Q: The target is N(G),N(G)-dimethylarginine dimethylaminohydrolase.

Target sequence: MTGHLLVRRPSPALAAGELTHIERVPADPALALQQWQGYVDAFASRGWTVHEIDPADEHPDGVFVEDTVVMFDDLAVITSPGTASRRGETATTEQALGALPAELGIQVSRILEPGHLDGGDVLKIGRTAYVGATTRTDAAGIAQLAGLLEPRGWQVVAVPVTKVLHLKSGVTALPDGTVIGYPPLIDDTTIFPEFLPAPEEHGTAVVDLGDGAIVMSSDAPRSAELYAARGLDVVTVPITEFEKLEGCVTCLSVRIRRS

Starting nanobody: QVQLVETGGGLVQPGGSLKLSCAASGSILSMKEVGWYRQAPGKQRELVATMESDGTTDSEDSVKGRFTISRDNAKNTVYLQMNSLKPEDTAVYYCNAIVRRRFSRQYWGQGTQVTVSS

Here is the predicted structure of the unmutated complex.
């Protein structure tokens, strides 16, 4: 498996994003850049090829590239963000996909208005796409995605999500397909074939690095222990400055895996 | 916990108007987003209109020009003014609030029925 990582460095304006509460400590842009580099290095040290998207200083959330595109083998599906403030972010992601090496064979399709879909609502397990039915991802967006994926042998399953904004705010999956998540954030855990409760909220997100390794937040040490006990090589990275903005290890990149 | 209570639903003739109210138990200025969603029988809940903390609004294309979201911060109340109502606007209307914590949490009211029928 050959891994390609699509990323965008945090902008100097990161601290301006989502500052709606006095009690919140603003993100520190210099620390965020350091943490972002550590995240990228965790992939690079495992043989992933890193592709950095041009900076988007006018978009404080530009570092959270996962919401703008979702990968299904060689198919890149450009999303249709459910939030008006984010609808401008897809253009530079689309440009970056066009700049990838041609041998990757990436085909580009799009979710179109009036349908909306955020990438954080899509959880892939085998050839099943669990898609959060959320305030950001609607029935029209899900239907468009199903139309693109079902001819390619994927199953698309809509999942009600009413407690959090995105499906992947509450769940992700281990490399073996076991769904992990923090139960208070999840409407119904029984819709997943195998479910393992995470002891910490920040333990809900992991990314498969390949070869039995995962990367996750260093803020979930009990979760890291749990996953290591299942035989995984657990790499932890500090991402505190992104966690202040509801970011997680899945949000910071788009993973392109070739077999 | 945030509690949301909707009022103002009812039966109205096509072309008529209604104003829905949503009283929140907490400060709506501190919320990331407030909004209105609706669900017709047999359909999924769908967006009607939202307002972000900075006052930026958005609405579904089918209601643009007819429905207006607004708020009264002193009363912690969100409104939906619905004009030129059509039979296809018949649904249960839900108030939604999004509150940032570690992960943004959503809170929903119990809903108020709007029926547009002659």
């Amino acid at each position: 498996m050959t891994g390609h990582l699509l990323v965008r460095r945090p902008s100097p304006a990161l601290a301006a994003g989502e500052l709606t509460h006095i009690e919140r400590v603003p993100a520190d842009p210099a620390l965020a850049l350091q943490q972002w580099q550590g995240y990228v290095d965790a992939f690079a040290s495992r043989g992933w090829t890193v592709h950095e998207i041009d900076p988007a200083d006018e978009h404080p959330d530009g570092v959270f590239v996962e919401d703008t595109v979702v990968m299904f083998d060689d198919l890149a599906v450009i999303t249709s963000p459910g939030t008006a403030s984010r609808r401008g972010e897809t253009a530079t992601t689309e440009q970056a996909l066009g700049a990838l090496p041609a041998e990757l064979g990436i085909q580009v399709s799009r979710i179109l208005e009036p349908g909306h879909l955020d990438g954080g609502d899509v959880l892939k397990i085998g050839r099943t796409a669990y898609v959060g039915a959320t305030t950001r991802t609607d029935a029209a967006g899900i239907a468009q995605l199903a139309g693109l994926l079902e001819p390619r042998g994927w199953q698309v399953v809509a999942v009600p999500v009413t407690k959090v904004l995105h499906l992947k705010s509450g769940v992700t999956a281990l490399p073996d397909g076991t769904v992990i998540g923090y139960p208070p954030l999840i409407d119904d855990t029984t819709i997943f074939p195998e479910f393992l409760p995470a002891p910490e909220e920040h333990g809900t997100a992991v990314v498969d690095l390949g070869d039995g390794a995962i990367v996750m937040s260093s803020d979930a040490p009990r979760s890291a222990e749990l996953y290591a006990a299942r035989g995984l090589d657990v790499v932890t990275v500090p991402i505190t400055e992104f966690e202040k903005l509801e970011g997680c290890v899945t949000c910071l990149s788009v993973r392109i895996r070739r077999s | 916990q945030v509690q949301l209570v909707e009022t103002g639903g009812g039966l109205v003739q096509p072309g008529g108007s209604l104003k829905l109210s949503c009283a929140a138990s907490g400060s709506i200025l501190s919320m990331k987003e407030v909004g209105w969603y609706r669900q017709a029988p047999g359909k999924q809940r769908e967006l009607v209109a939202t307002m972000e903390s900075d006052g930026t609004t958005d609405s579904e294309d089918s209601v643009k020009g007819r429905f207006t979201i607004s708020r009264d911060n002193a009363k912690n109340t969100v409104y939906l003014q619905m004009n030129s109502l059509k039979p296809e606007d018949t649904a249960v209307y839900y108030c939604n609030a999004i509150v940032r914590r570690r992960f943004s949490r959503q809170y929903w009211g119990q809903g108020t029925q709007v029926t547009v029928s002659s």

A: All structures and binding outcomes discussed here are computed predictions, not measurements.

Q: What does S104R do in the first round?

A: It underperforms the starting design by a wide margin in silico. Ser104, in the binder's CDR3 loop, rests against target Leu165 and hydrogen-bonds to target Glu246. The arginine variant cannot be placed reliably, so its long side chain may not fit, despite the nearby negative charge. The starting design remains the parent.

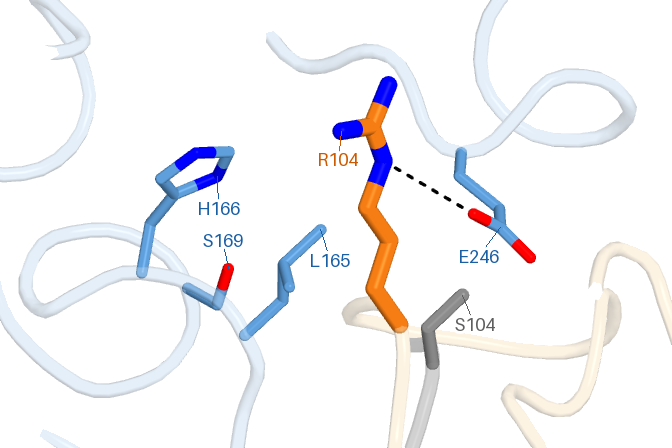
S104R is shown near target Leu165 and Glu246, with the old side chain gray, the new one orange and target residues blue. In every panel, a dashed line is a polar contact in that particular model; the text goes by what most predictions agree on, which may be fewer bonds.

Q: What about R102Y, in the same loop?

A: This design is predicted to bind more tightly and becomes the parent. Arg102 lies against target Glu201. Tyrosine keeps that contact, reaches target His202, Glu243 and Glu246, and hydrogen-bonds to the target's Gly247 backbone. Its broad ring and hydroxyl seem to suit this polar surface. Binder framework residue Gln44 also picks up target Ala139.

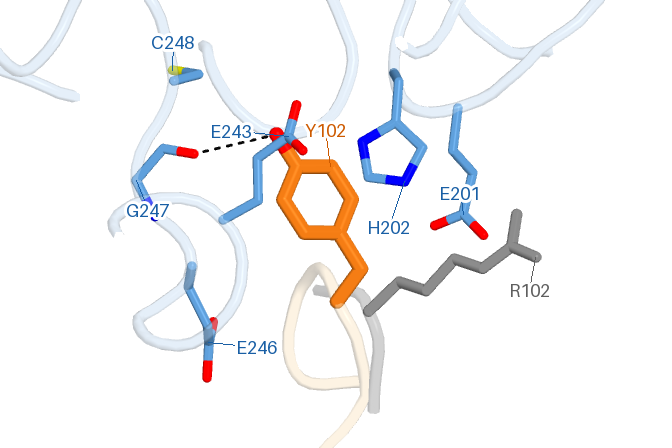
R102Y appears with target Glu201, His202, Glu243, Glu246 and Gly247.

Q: How does I98L+R101A+Q106N fare?

A: It outperforms the parent in silico, so all three CDR3 replacements carry forward. Leu98 meets target Leu165 as isoleucine does, and Ala101, like arginine, only grazes target Glu246. Asn106 preserves the hydrogen bonds to the backbone of target Lys163 and Val164 but gives up glutamine's packing, while binder Ser104 loses its contact with target Leu165. These contacts don't explain the gain.

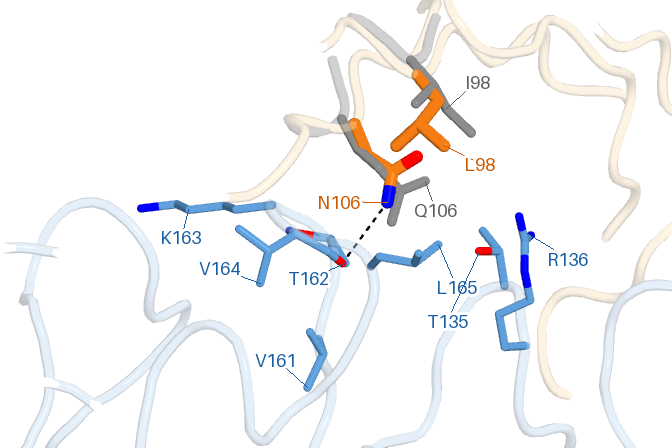
Q106N and I98L are drawn beside target Lys163, Val164 and Leu165.

Q: And L29F+D58S+R105Y?

A: Predicted binding is far weaker, and the parent stays. In the parent, Leu29 of CDR1 has no lasting target contact, Asp58 of CDR2 skims target Ala84 and Arg87, and Arg105 of CDR3 leans on target Leu185 while forming a salt bridge with target Glu201. The variant yields no dependable complex. Losing that bridge could matter, but the replacements aren't separated.

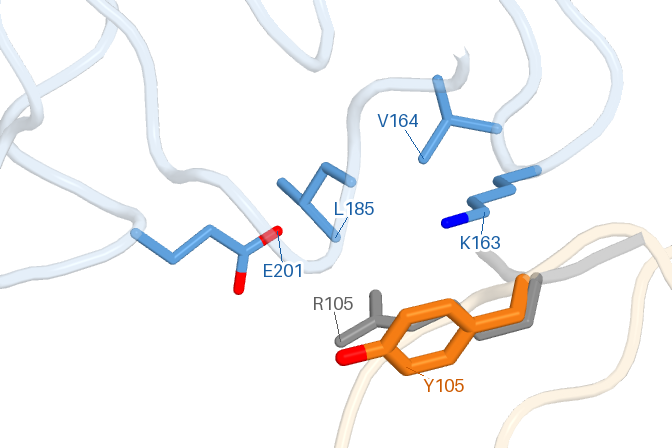
R105Y is shown with target Leu185 and Glu201.

Q: What happens with K32R in CDR1?

A: It underperforms badly in silico and is dropped. Binder Lys32 forms a salt bridge with target Glu246. Arginine retains the charge, yet no convincing bound arrangement emerges, suggesting that its larger, flatter tip is hard to accommodate.

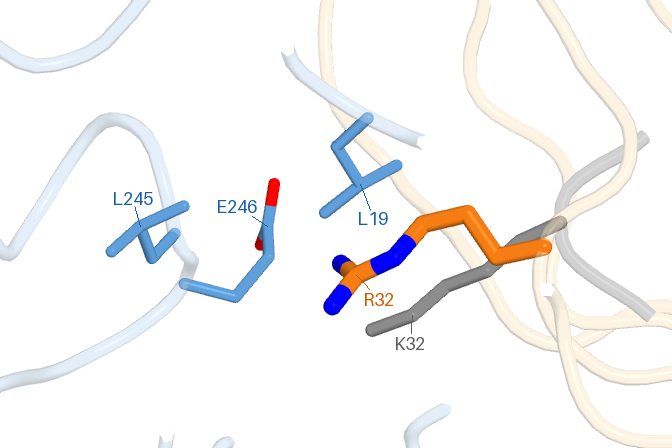
K32R is pictured near target Leu19, Leu245 and Glu246.

Q: Where does N106W leave the design?

A: It is predicted to bind much more weakly, so Asn106 stays. That residue hydrogen-bonds along the backbone of target Lys163 and Val164. The tryptophan variant has no trustworthy placement; a bulky ring probably cannot sit as close to the target's main chain as either asparagine or glutamine.

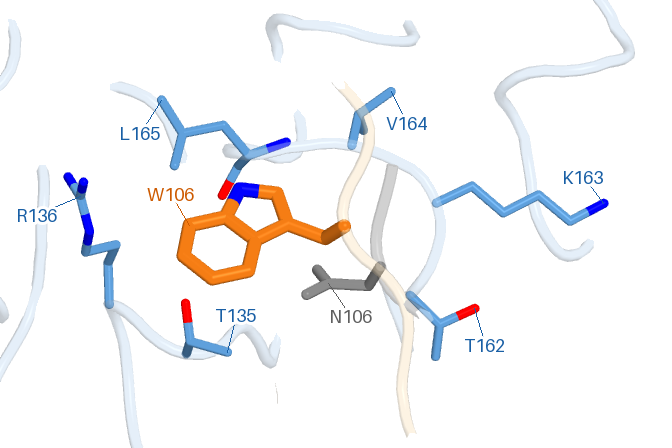
N106W is displayed alongside target Thr162, Lys163 and Val164.

Q: What comes of K32Y+S53Q+Y102K?

A: The combination greatly underperforms in silico and is set aside. It removes the charge that binder Lys32 offers target Glu246, along with the Tyr102 ring that contacts target Glu201, His202 and Glu243. Ser53 in CDR2 has no consistent partner to lose. With the variant's position uncertain, no single replacement can be blamed.

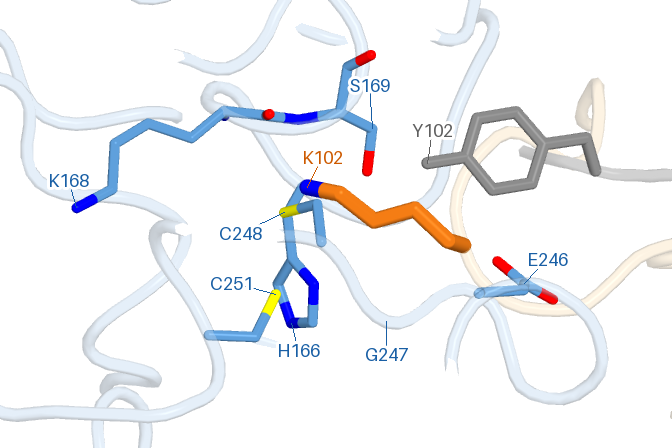
Y102K is overlaid on the parent's pose near target His166, Ser169 and Glu246.

Q: How about S104G?

A: Weaker binding is predicted, and the parent is unchanged. Serine's hydrogen bonds to target Glu246 give way to a backbone hydrogen bond between Gly104 and target Leu165. Binder Glu52 gains a hydrogen bond to target Ser85, but binder Tyr102 loses its bond to target Gly247. The exchange apparently costs more than it returns.

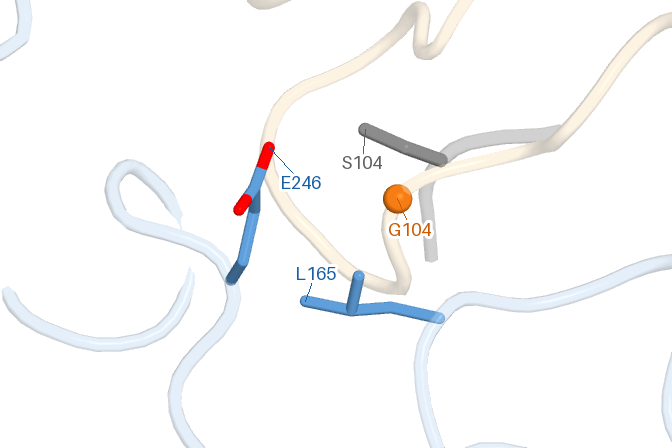
S104G is seen with target Leu165 and Glu246.

Q: What does a round with D58Q+S104G+R105A give?

A: It gives much weaker predicted binding and is not kept. The binder loses the Ser104 hydroxyl that bonds to target Glu246 and the Arg105 side chain that engages target Leu185 and Glu201, while Asp58 has only glancing contacts to lose. No reliable complex is modelled. The drop exceeds that of S104G alone, implicating D58Q, R105A or both.

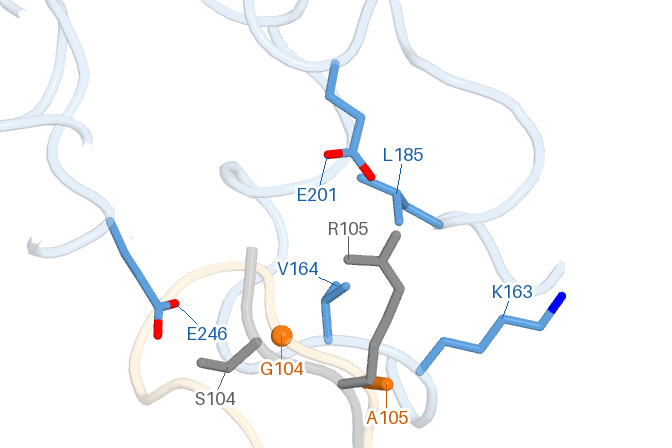
S104G and R105A are superimposed on the parent's pose beside target Leu185, Glu201 and Glu246.

Q: Y102R restores the starting residue. What is the result?

A: The reversal underperforms in silico, so tyrosine remains. Arginine makes a salt bridge with target Glu201 and a hydrogen bond to target His202, and binder Arg100 gains a salt bridge with target Glu246. However, tyrosine's contacts with target Glu243 and Gly247 disappear. The ring's fit seems to count for more here than added charge pairing.

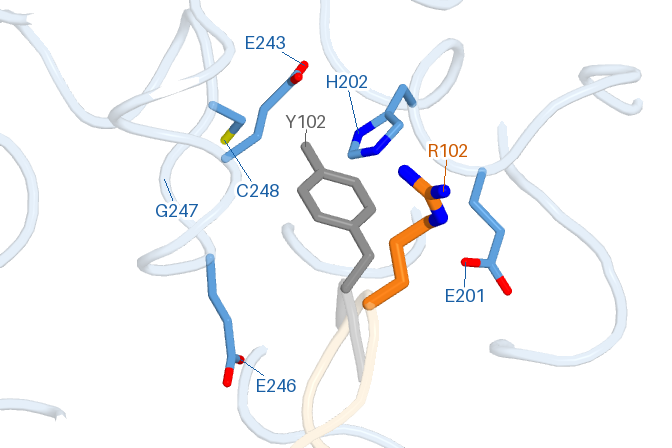
Y102R is drawn among target Glu201, His202, Glu243 and Gly247.

Q: And F103G+S104G?

A: The pair is predicted to bind more tightly and becomes the new parent. Phe103's packing against target Ser169, Leu185 and Glu201 goes, as do Ser104's bonds to target Glu246. Instead, both glycines hydrogen-bond backbone to backbone with target Leu165, and Gly103 also bonds to target Ser169. Binder Glu52, Asp58 and Arg100 gain contacts with target Ser85, Ala84 and Glu246 respectively, while binder Tyr102 lets go of target Glu243 and Gly247.

S104G alone underperforms against the same parent, so F103G makes the difference, at least alongside Gly104. Adjacent glycines may let the loop bend close enough to pair with the target's main chain.

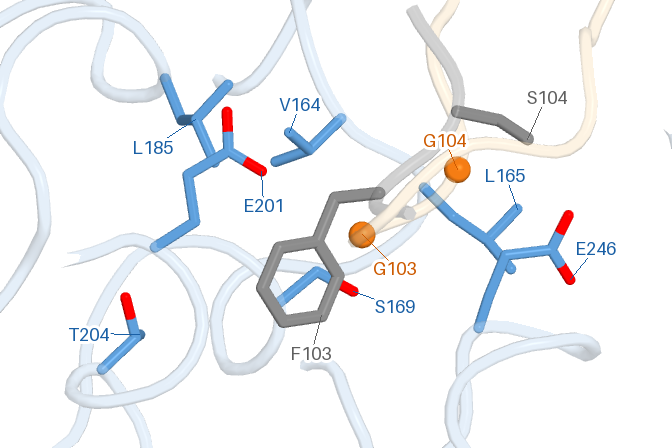
F103G and S104G appear with target Leu165, Ser169, Leu185 and Glu201.

Q: What is the effect of T57W+R100I+A101N?

A: In silico it underperforms severely, leaving the parent in place. Binder Arg100 lies against target His21 and forms a salt bridge with target Glu246, which isoleucine cannot do. Thr57 in CDR2 has no stable target contact, and binder Ala101 merely brushes Glu246. The lost bridge is a plausible cause, but the replacements come together and the variant's placement is unresolved.

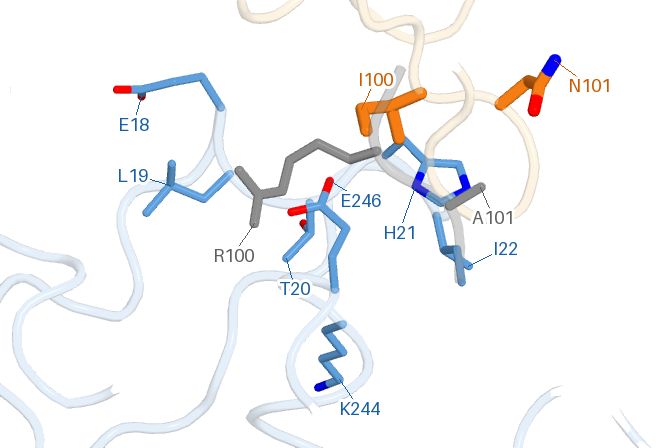
R100I and A101N are laid over the parent's pose near target Glu18, His21 and Glu246.

Q: How does L29F+N106D compare?

A: It is expected to bind far more weakly and is discarded. Binder Leu29 makes no steady contact, whereas Asn106 hydrogen-bonds to the backbone of target Val164. Aspartate has a similar shape but adds a charge and lacks the amide's hydrogen-bond donor. That may be why no credible complex appears, although L29F could also contribute.

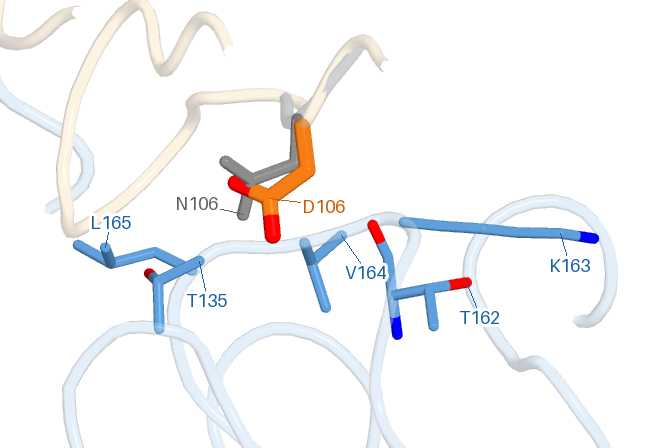
N106D is placed on the parent's pose beside target Thr162, Lys163 and Val164.

Q: What about G104K?

A: Predicted binding weakens sharply, so glycine is retained. Lysine keeps the backbone bond to target Leu165 and adds packing against target Leu165 and Glu246. But the nanobody shifts, losing the salt bridge from its Arg100 to target Glu246 and the bond from its Gly103 to target Ser169. Making room for a long side chain seems to displace its neighbours, which also fits S104R.

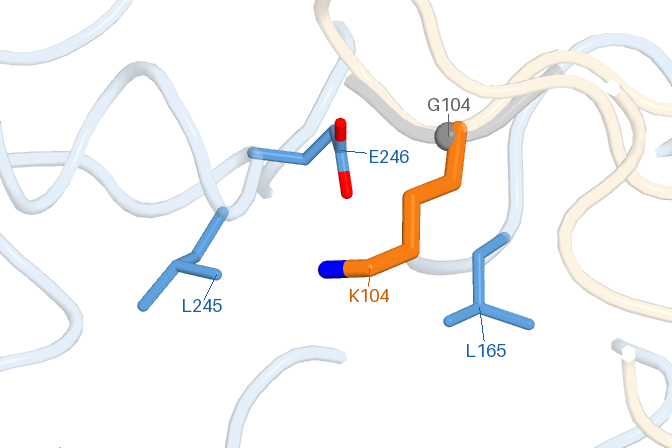
G104K is shown beside target Leu165, Leu245 and Glu246.

Q: How does Y102F+R105D turn out?

A: It underperforms heavily in silico, and the parent stands. Binder Tyr102 contacts target Leu185, Glu201 and His202, and phenylalanine lacks the hydroxyl that bonds to Glu201's backbone. Asp105 would replace arginine's salt bridge to Glu201 with a like charge. Either could hurt, and there is no reliable bound model to distinguish them.

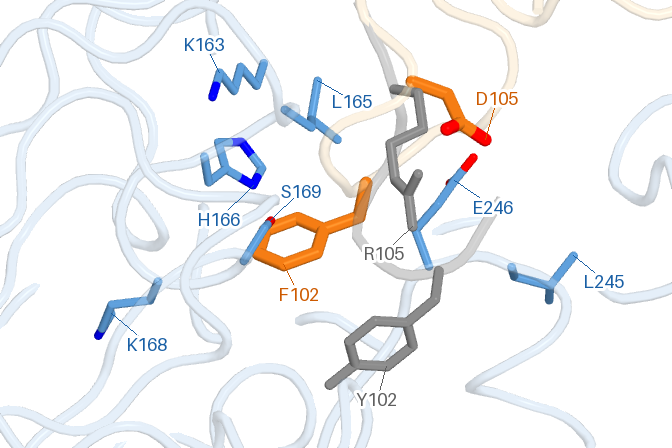
Y102F and R105D are mapped onto the parent's pose with target Lys163, Leu165, Ser169 and Glu246.

Q: Which design is best overall?

A: The one carrying I98L+R101A+R102Y+F103G+S104G+Q106N, all in CDR3, numbered sequentially rather than by an antibody scheme. It is predicted to bind much more tightly than the start, with moderate confidence in the modelled interface.

Final sequence: QVQLVETGGGLVQPGGSLKLSCAASGSILSMKEVGWYRQAPGKQRELVATMESDGTTDSEDSVKGRFTISRDNAKNTVYLQMNSLKPEDTAVYYCNALVRAYGGRNYWGQGTQVTVSS

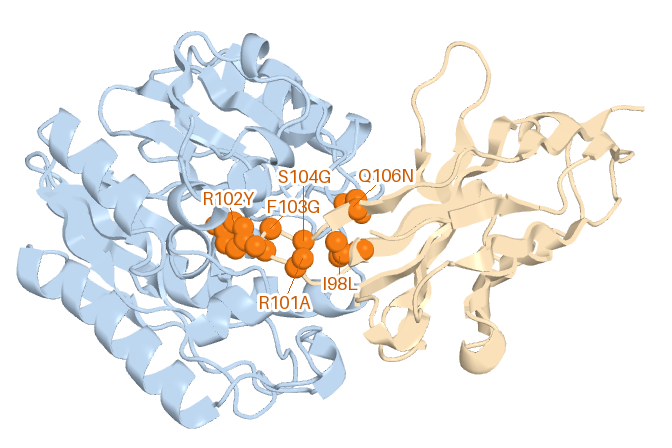
The whole final complex shows the target in pale blue and the binder in pale orange, with side chains that differ from the start as orange spheres.

Q: What does this target want from a binder?

A: The predictions favor a CDR3 that pairs with the target's backbone from Lys163 to Leu165, using glycines together at 103 and 104 and an amide at 106, with aliphatic Leu98 against Leu165. They also favor tyrosine at 102 beside target Glu201 and His202, and keeping Arg100 and Arg105 opposite target Glu246 and Glu201.

Outside that loop, binder Glu33, Glu52 and Asp58 meet target Arg136, Ser85 and Arg87 respectively, and framework Tyr37 and Trp108 rest on target Thr135, though no round isolates their contributions.

The predictions disfavor long, positive side chains at binder position 104, tryptophan at 106 and arginine in place of Lys32. Removing the positive charge at 100 or 105 also looks costly, but that evidence comes only from combined replacements.